# Lab notebook: a 78-residue minibinder against a GGDEF domain-containing protein

The target is a GGDEF domain-containing protein from Chloroflexota, and the chain used here may be only one domain of it. GGDEF domains are best known for making the bacterial messenger cyclic di-GMP.

Target sequence: MNQDALQRALLEGAGNPALLDPATGALSREAFILRVEEAAALGARLGYGIAAVVIEVQWPPPGTLLDAVLGELVDRVWAQGRRSDSIARLAVNRLALLLPATDRYGAARTATRLERLLSEPCRVGPRAVWPRLSLKVAGTPAGQPAAAADVLAVVDPC

Starting binder: RRIRPRVLRYEVYEDDGERRLSVSIYEEDDDGNVSLKIVNYDLYEEDDDDDDDDDVFRVPFYDNDGRERTVRVRVRRR

In silico complex, binder last:
């Protein structure tokens, strides 16, 4: 399996496997990038910021239990979020919530609310699972118009 | 050094017959960068002081720089 074969597969299936993460229902990394660019362009025109909250699950480790926990977290975010918000899986243990029309300080308030929502145990079969999480905020500084760069760093944190 | 982690919330819960502590830790640097960490800590005898009013636990976590830090969590007794 080489890069040419992978690139061909992505081009042929551009709308299907590149859109959603099947384990969680969250957006794929590529779909998230497109949403960031769209929200940043709109924010720049309208004078609004853009932000993201990155959710990293540090326990449980990669595997079926982690996938179940991430799916539960995605469901919780969807139940409480605005329709304009998007949640994506950026890596095996990382989710990102995109917050259009929101600056860095608004994202910090959202992260605080998410902490309450995400601190509840996840039900996986008969078990209650208490994950270890880290939430980090990225976003437009207050009083500045949106740029995609304000949040795109979360896509490649290294 | 100026950035001091702060306990935002804690909850005592029971998992498989053992008492545990869930702690939410808030950090904000001078530039306004915010992070929150949710960690779990076992409440078994090695940290148990015999304080009739409250028990105080030193809960370890890793900060944004990867350094191990602790926060003090005062857990009320019943």
């Amino acid at each position: 399996m080489n890069q040419d074969a992978l690139q061909r597969a992505l081009l042929e299936g551009a709308g299907n496997p590149a859109l959603l993460d099947p384990a969680t229902g969250a957006l794929s990394r590529e779909a998230f990038i497109l949403r960031v660019e769209e929200a940043a362009a709109l924010g720049a025109r309208l004078g609004y910021g853009i932000a993201a909250v990155v959710i990293e699950v540090q326990w449980p480790p990669p595997g079926t239990l982690l996938d179940a926990v991430l799916g539960e977290l995605v469901d919780r975010v969807w139940a409480q979020g605005r329709r304009s918000d998007s949640i994506a899986r950026l890596a095996v243990n990382r989710l990102a919530l995109l917050l259009p029309a929101t600056d860095r300080y608004g994202a910090a308030r959202t992260a605080t609310r998410l902490e309450r929502l995400l601190s509840e145990p996840c039900r996986v079969g008969p078990r209650a699972v208490w994950p270890r999480l880290s939430l980090k905020v990225a976003g437009t500084p207050a009083g500045q118009p949106a740029a995609a760069a304000d949040v795109l760093a979360v896509v490649d944190p290294c | 050094r100026r950035i001091r982690p702060r306990v935002l919330r804690y909850e005592v819960y029971e998992d498989d017959g053992e008492r545990r502590l869930s702690v939410s830790i808030y950090e904000e640097d001078d530039d306004g960068n915010v992070s929150l960490k949710i960690v779990n800590y076992d409440l078994y005898e090695e940290d148990d002081d015999d304080d009739d009013d409250d028990d105080v636990f030193r809960v370890p976590f890793y900060d944004n720089d990867g350094r191990e830090r602790t926060v003090r969590v005062r857990v009320r007794r019943r």

The site combined target helix residues from R104 to S119, the strand from R132 to V137, and nearby loops containing P121, W130 and P131. It offered small nonpolar surface at A108 and A111, an acid at E115 and a broad aromatic at W130. The binder's third strand ran along the target strand, with backbone pairing from V34 to V137, L36 to L135 and I38 to L133. The structures were modelled and every effect on binding was computed from them; nothing here was measured.

## 1. R9E/S35N/N40H

The starting binder was the first template. Its R9, on strand 1, formed a salt bridge with the target's E115 and a hydrogen bond to S119, with R116 close by. On strand 3, S35 lay against target K136, and the N40 side chain hydrogen-bonded to the backbone of W130 and P131.

This variant was computed to be strongly unfavorable, and the template stayed. No reliable pose was available to show new contacts. R9E probably contributed by setting an acid against E115, but the three mutations were not separated.

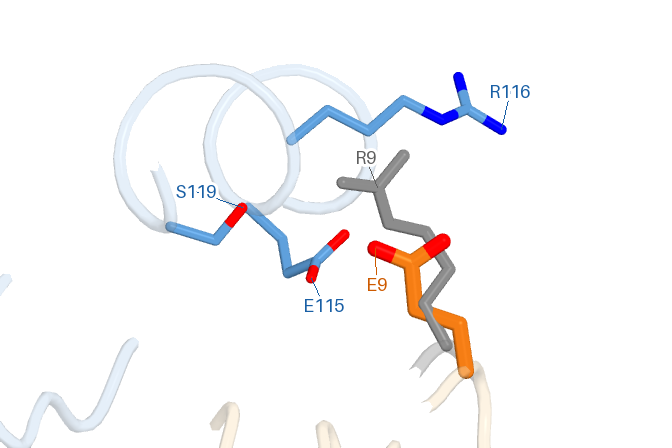
R9E laid onto the earlier design's pose, near target residues E115, R116 and S119, with the old side chain gray, the new one orange and the target's residues blue. Throughout, dashed lines are the polar contacts of just the one model drawn; the text goes by what most predictions agree on, which may be fewer bonds.

## 2. D15A

D15, on binder strand 1, made only marginal contact with the target's A128. The mutation replaced its acid with a small methyl group.

The variant scored below the template, which was kept. Its pose was too uncertain to read, and the slight contact lost does not explain the result.

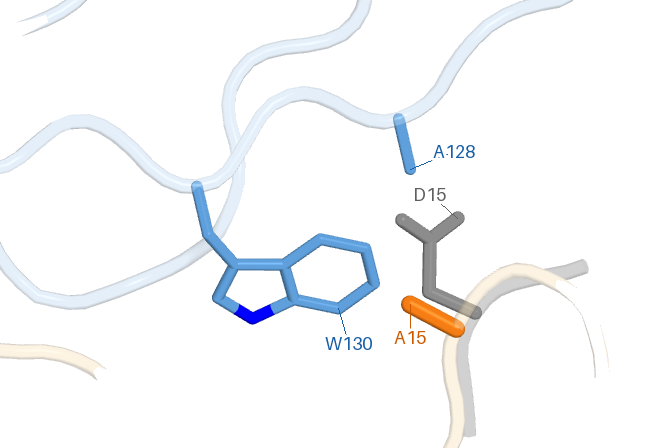
D15A, with target residues A128 and W130.

## 3. R20F

R20, on binder strand 2, had no lasting contact with the target. Phenylalanine exchanged its charge for an aromatic ring.

Predicted affinity was lower, so R20 remained in the template. Without a dependable pose or an original contact to compare, the cause stayed open.

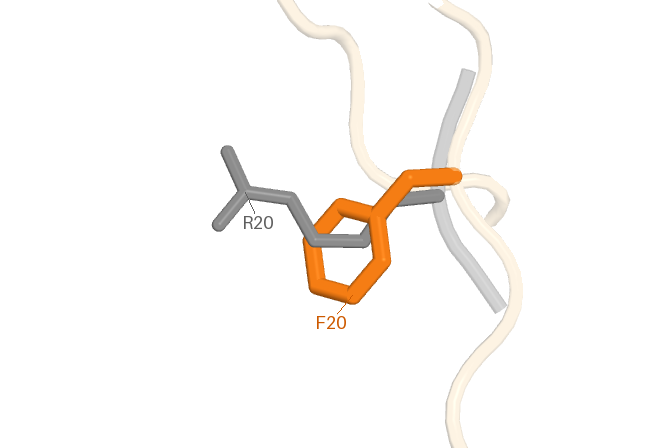
R20F, with no target residue close enough to be drawn.

## 4. Y13L/D31T/L36M

Y13, on strand 1, lay against target W130. D31, in a loop, brushed R104. L36, at the middle of strand 3, touched A111, E115 and L135 while its backbone paired with L135.

Computed binding was essentially level, and the template did not change. L13 still covered W130, the backbone of T31 hydrogen-bonded to R104, and M36 kept its pairing while reaching T112. Binder R20 and N40 also met W130. Nonpolar replacements at 13 and 36 may have preserved enough of the original surface.

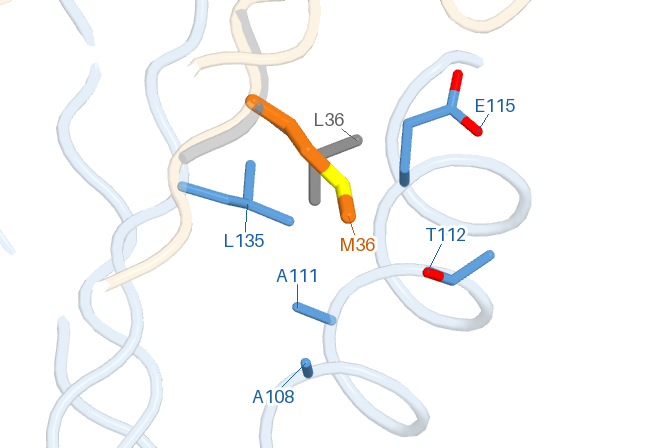
L36M, with target residues A108, A111, T112, E115 and L135.

## 5. K37H

K37, on binder strand 3, rested against the target's S134. The mutation exchanged a long charged chain for a compact polar ring.

The variant was computed to be far more favorable and became the new template, carrying H37 forward. H37 hydrogen-bonded to S134, while R20 and N40 gained contact with W130 and L36 lost its contact with E115. A polar ring suits the serine hydroxyl, which may account for part of the gain.

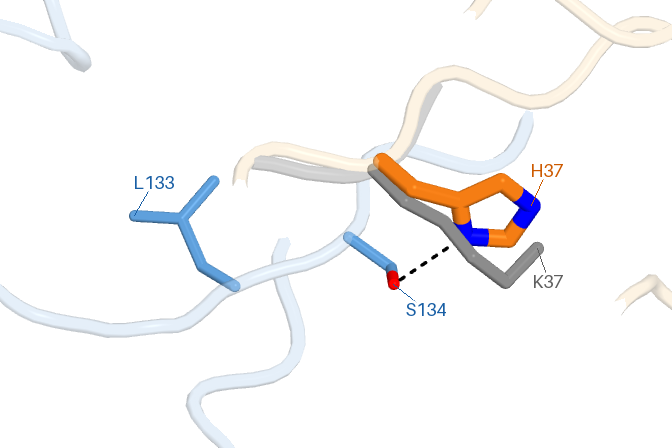
K37H, with target residues L133 and S134.

## 6. S24D

S24, on binder strand 2, hydrogen-bonded to the target's E115 and sat close against it. Aspartate put a negative charge there.

Predicted affinity was much lower, and S24 was retained. No trustworthy pose showed where D24 went, but repulsion between two acids is a likely reason.

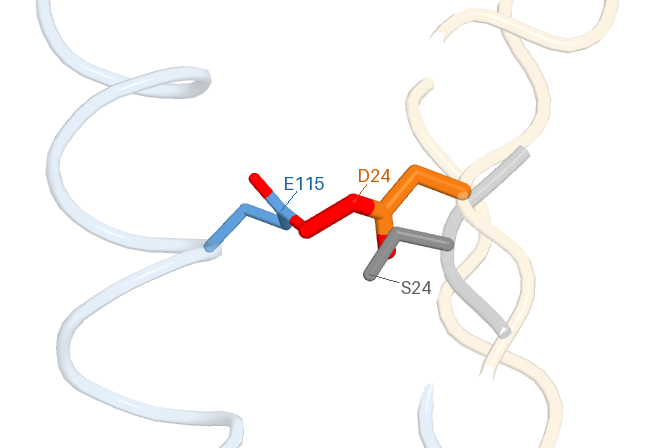
S24D, with target residue E115.

## 7. D15N/S35Q/L36I

In the current template, D15 contacted target W130 and S35 only skimmed L135 and K136. L36 touched A111 and L135, with its backbone paired to L135.

This variant scored about level with the template, which was left as it was. N15 had no steady contact, Q35 settled against K136, and I36 kept its partners and added E115. Elsewhere, H37 lost its hydrogen bond to S134. Gains and losses may have offset one another, so no single mutation could be judged.

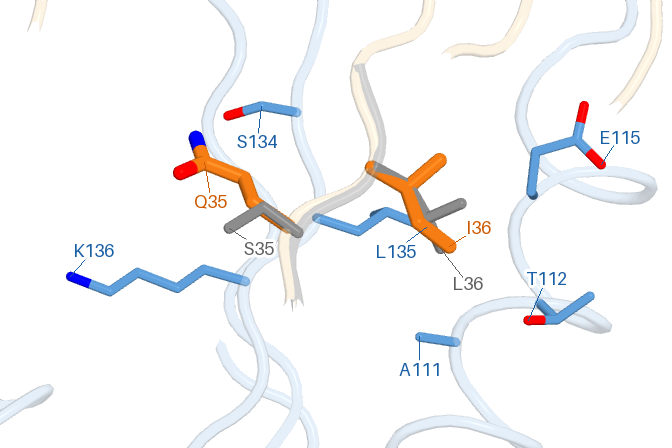
L36I and S35Q, with target residues A111, T112, E115, S134, L135 and K136.

## 8. V34Y/S35V/I38P

V34 touched target A108 and V137 and paired with V137 through its backbone. S35 made slight contact with L135 and K136. I38 met E115, S119 and L133, and its backbone paired with L133.

The combination was computed to be highly unfavorable; the template held. The new contacts could not be read with confidence. Proline is poorly suited to strand pairing, so I38P is a plausible contributor, though its share was not isolated.

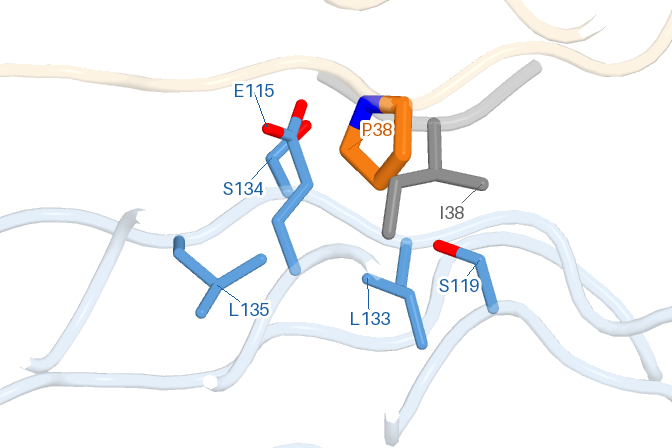
I38P, with target residues E115, S119, L133, S134 and L135.

## 9. N33Y

N33, at the start of binder strand 3, grazed the target's R104. Tyrosine offered a larger, aromatic side chain.

Computed binding neither rose nor fell appreciably, and N33 stayed. Y33 lay against R104 and A138, and L36 regained contact with E115. The added contacts brought no clear predicted benefit, and they do not show why.

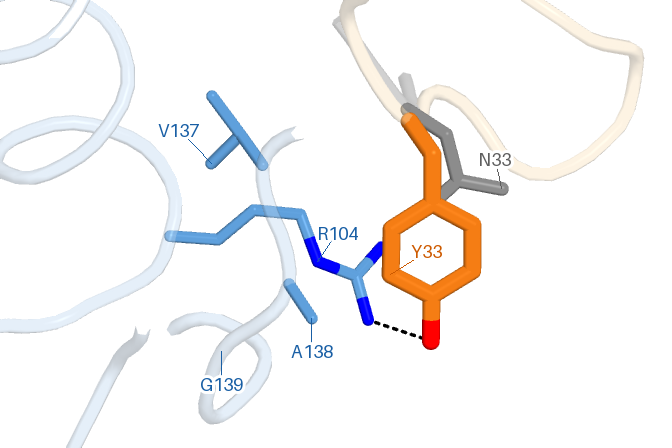
N33Y, with target residues R104, V137, A138 and G139.

## 10. L36I

L36 touched the target's A111 and L135, and its backbone paired with L135. Here isoleucine was tried at this position alone.

The variant scored above the template and replaced it, so I36 joined H37. I36 kept those contacts and the pairing and added E115, although R9 lost its close packing there. Isoleucine's branched shape, often favored in strands, may fit this nonpolar position better.

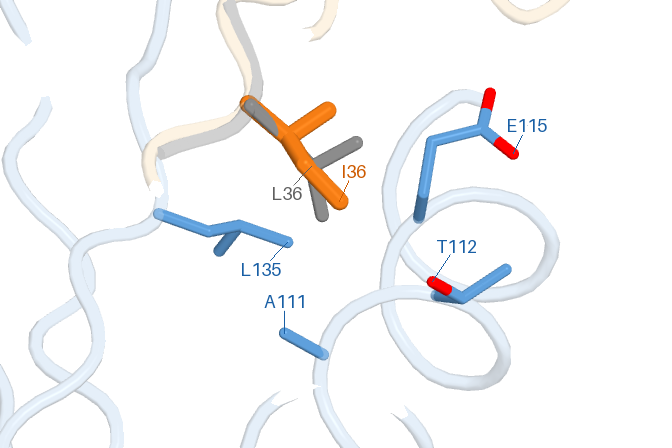
L36I, with target residues A111, T112, E115 and L135.

## 11. R9A/Y13H/S24T

R9 held its salt bridge to target E115 and its hydrogen bond to S119, near R116. Y13 lay against P121 and W130, while S24 contacted and hydrogen-bonded to E115.

Predicted affinity was far lower, and none of the mutations was adopted. A9 had no steady contact, H13 kept W130 but lost P121, and T24 kept both interactions with E115. V34 also lost A108, and I36 lost its side-chain contact with L135. Alanine could not replace R9's charge or hydrogen bonding, a likely but unisolated part of the drop.

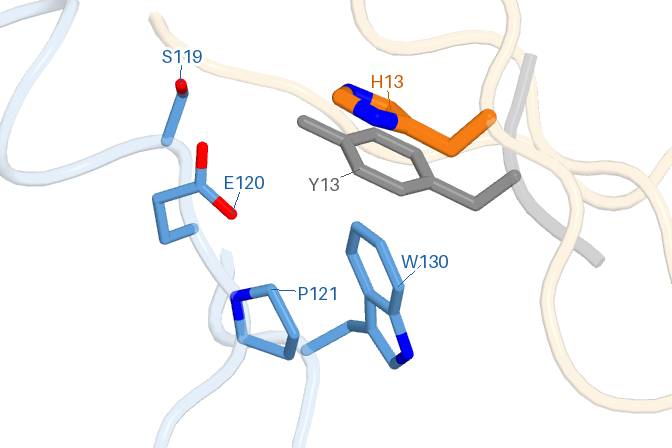
Y13H, with target residues S119, E120, P121 and W130.

## 12. I36R

I36 touched the target's A111, E115 and L135, with backbone pairing to L135. Arginine brought a long, positively charged chain to the same position.

The variant was computed to be far less favorable, and I36 stayed. Its pose was not dependable. Placing a charge beside A111 and L135 probably cost more than any attraction to E115 could return.

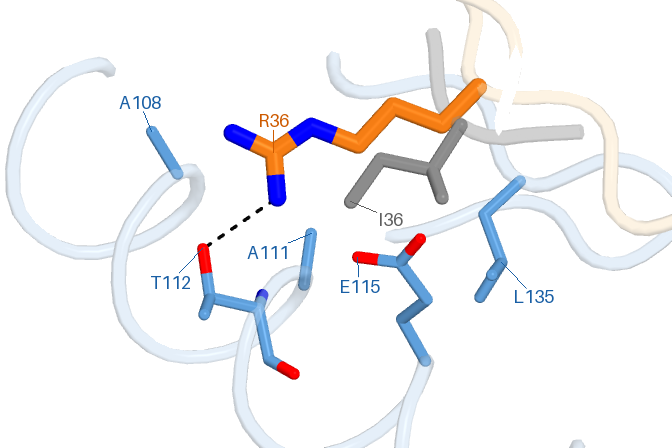
I36R, with target residues A108, A111, T112, E115 and L135.

## 13. R20F/G32D/N64S

R20 now lay against target W130. G32, on strand 3, skimmed R104, and N64, in a loop, had a faint contact with K136.

Computed binding went up, and all three mutations entered the template beside H37 and I36. F20 stayed on W130, D32 contacted and hydrogen-bonded to Y105, and S64 had no steady contact. R9 again packed closely against E115, while N40 kept its hydrogen bond to the W130 backbone but lost the one to P131. The aromatic F20 and polar D32 suit their new partners, but the gain belongs to the group.

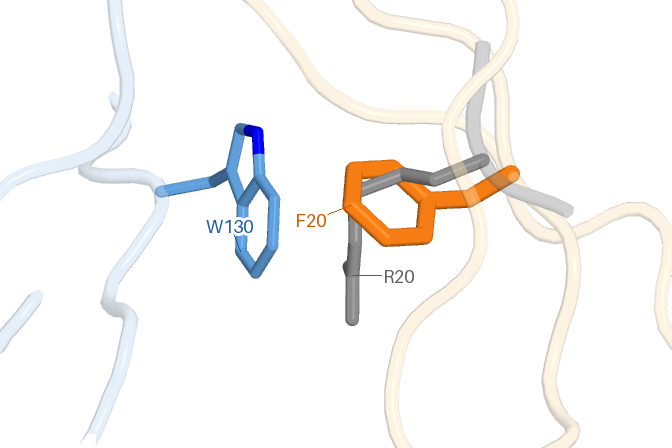
R20F, with target residue W130.

## 14. E14R/Y26F/N40P

E14, on strand 1, had no steady target contact. Y26, on strand 2, grazed T112, and the N40 side chain hydrogen-bonded to the backbone of W130.

The variant scored far below the template, which was retained. The modelled pose was too unsure to supply contacts. Proline cannot reproduce asparagine's side-chain hydrogen bond, a possible factor among the three mutations.

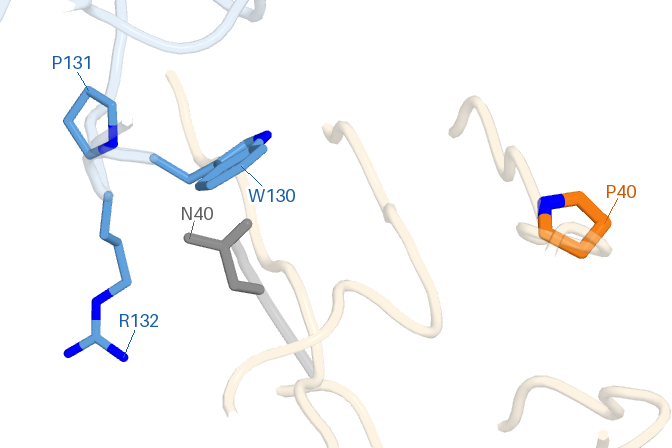
N40P laid onto the earlier design's pose, with target residues W130, P131 and R132.

## 15. R9F/Y13H/F20L

R9 packed against target E115, formed a salt bridge with it and hydrogen-bonded to S119. Y13 touched P121 and W130, and F20 also met W130.

This combination was computed to be strongly unfavorable and was not carried forward. F9 only grazed E115, H13 lost P121, and both H13 and L20 remained on W130. N40 gained contact with W130 and a hydrogen bond to the P131 backbone. Phenylalanine's inability to answer E115's charge is a likely contributor, though not an isolated one.

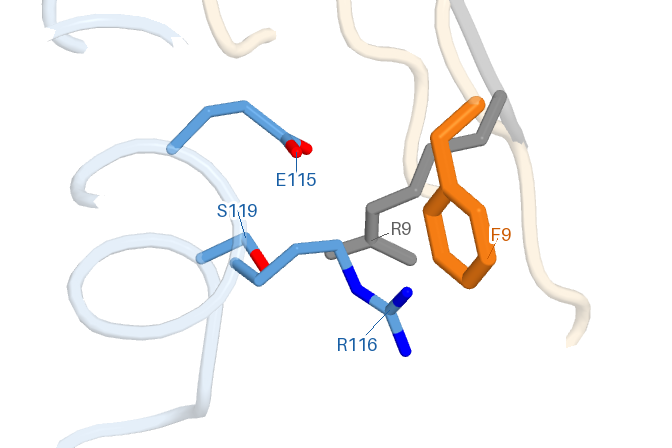
R9F, with target residues E115, R116 and S119.

## 16. R9Q

R9 had the same contacts with the target's E115 and S119. Glutamine removed its charge but kept a polar side chain.

Predicted affinity was practically unchanged, so R9 remained. Q9 hydrogen-bonded to both E115 and S119 and packed against E115. I38 gained L118 and N40 gained a hydrogen bond to the P131 backbone, while F20 lost W130. Glutamine's hydrogen bonding may have made up for the missing charge.

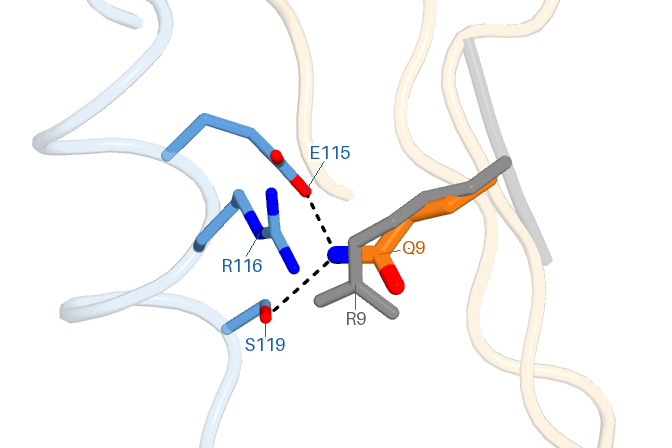
R9Q, with target residues E115, R116 and S119.

## The final design

The overall best was the template carrying K37H, L36I and R20F/G32D/N64S, computed to be far more favorable than the starting binder.

Final sequence: RRIRPRVLRYEVYEDDGERFLSVSIYEEDDDDNVSIHIVNYDLYEEDDDDDDDDDVFRVPFYDSDGRERTVRVRVRRR

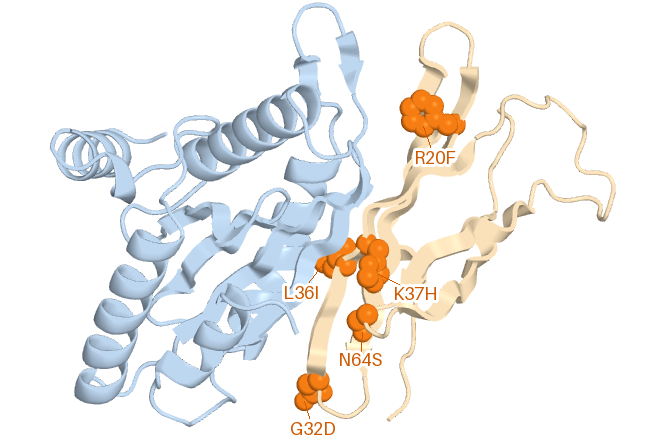
The whole final complex, with the target pale blue, the binder pale orange and the side chains that differ from the start shown as orange spheres.

## What this target wants from a binder

The predictions favor a strand beside target residues R132 to V137, with nonpolar side chains at binder positions 34, 36 and 38. Isoleucine at 36 had direct support, and arginine there was strongly disfavored. Proline at 38 is best avoided, though it was tested only in a group. At 37, histidine facing S134 was clearly favored over lysine.

Near E115, position 9 needs a polar side chain that can hydrogen-bond: arginine and glutamine came out level. Glutamate, alanine and phenylalanine there appeared only in groups that fared much worse. Position 24 favors serine, and aspartate should be avoided.

Around W130, the predictions support tyrosine at 13 and asparagine at 40, but their replacements were never tested alone. Phenylalanine at 20 was unfavorable alone in the starting binder, yet part of a favorable group later, so its value seems to depend on context. Aspartate at 32, facing Y105, is promising with the same doubt about credit. Aspartate at 15 was preferred to alanine, for reasons the contacts leave unclear.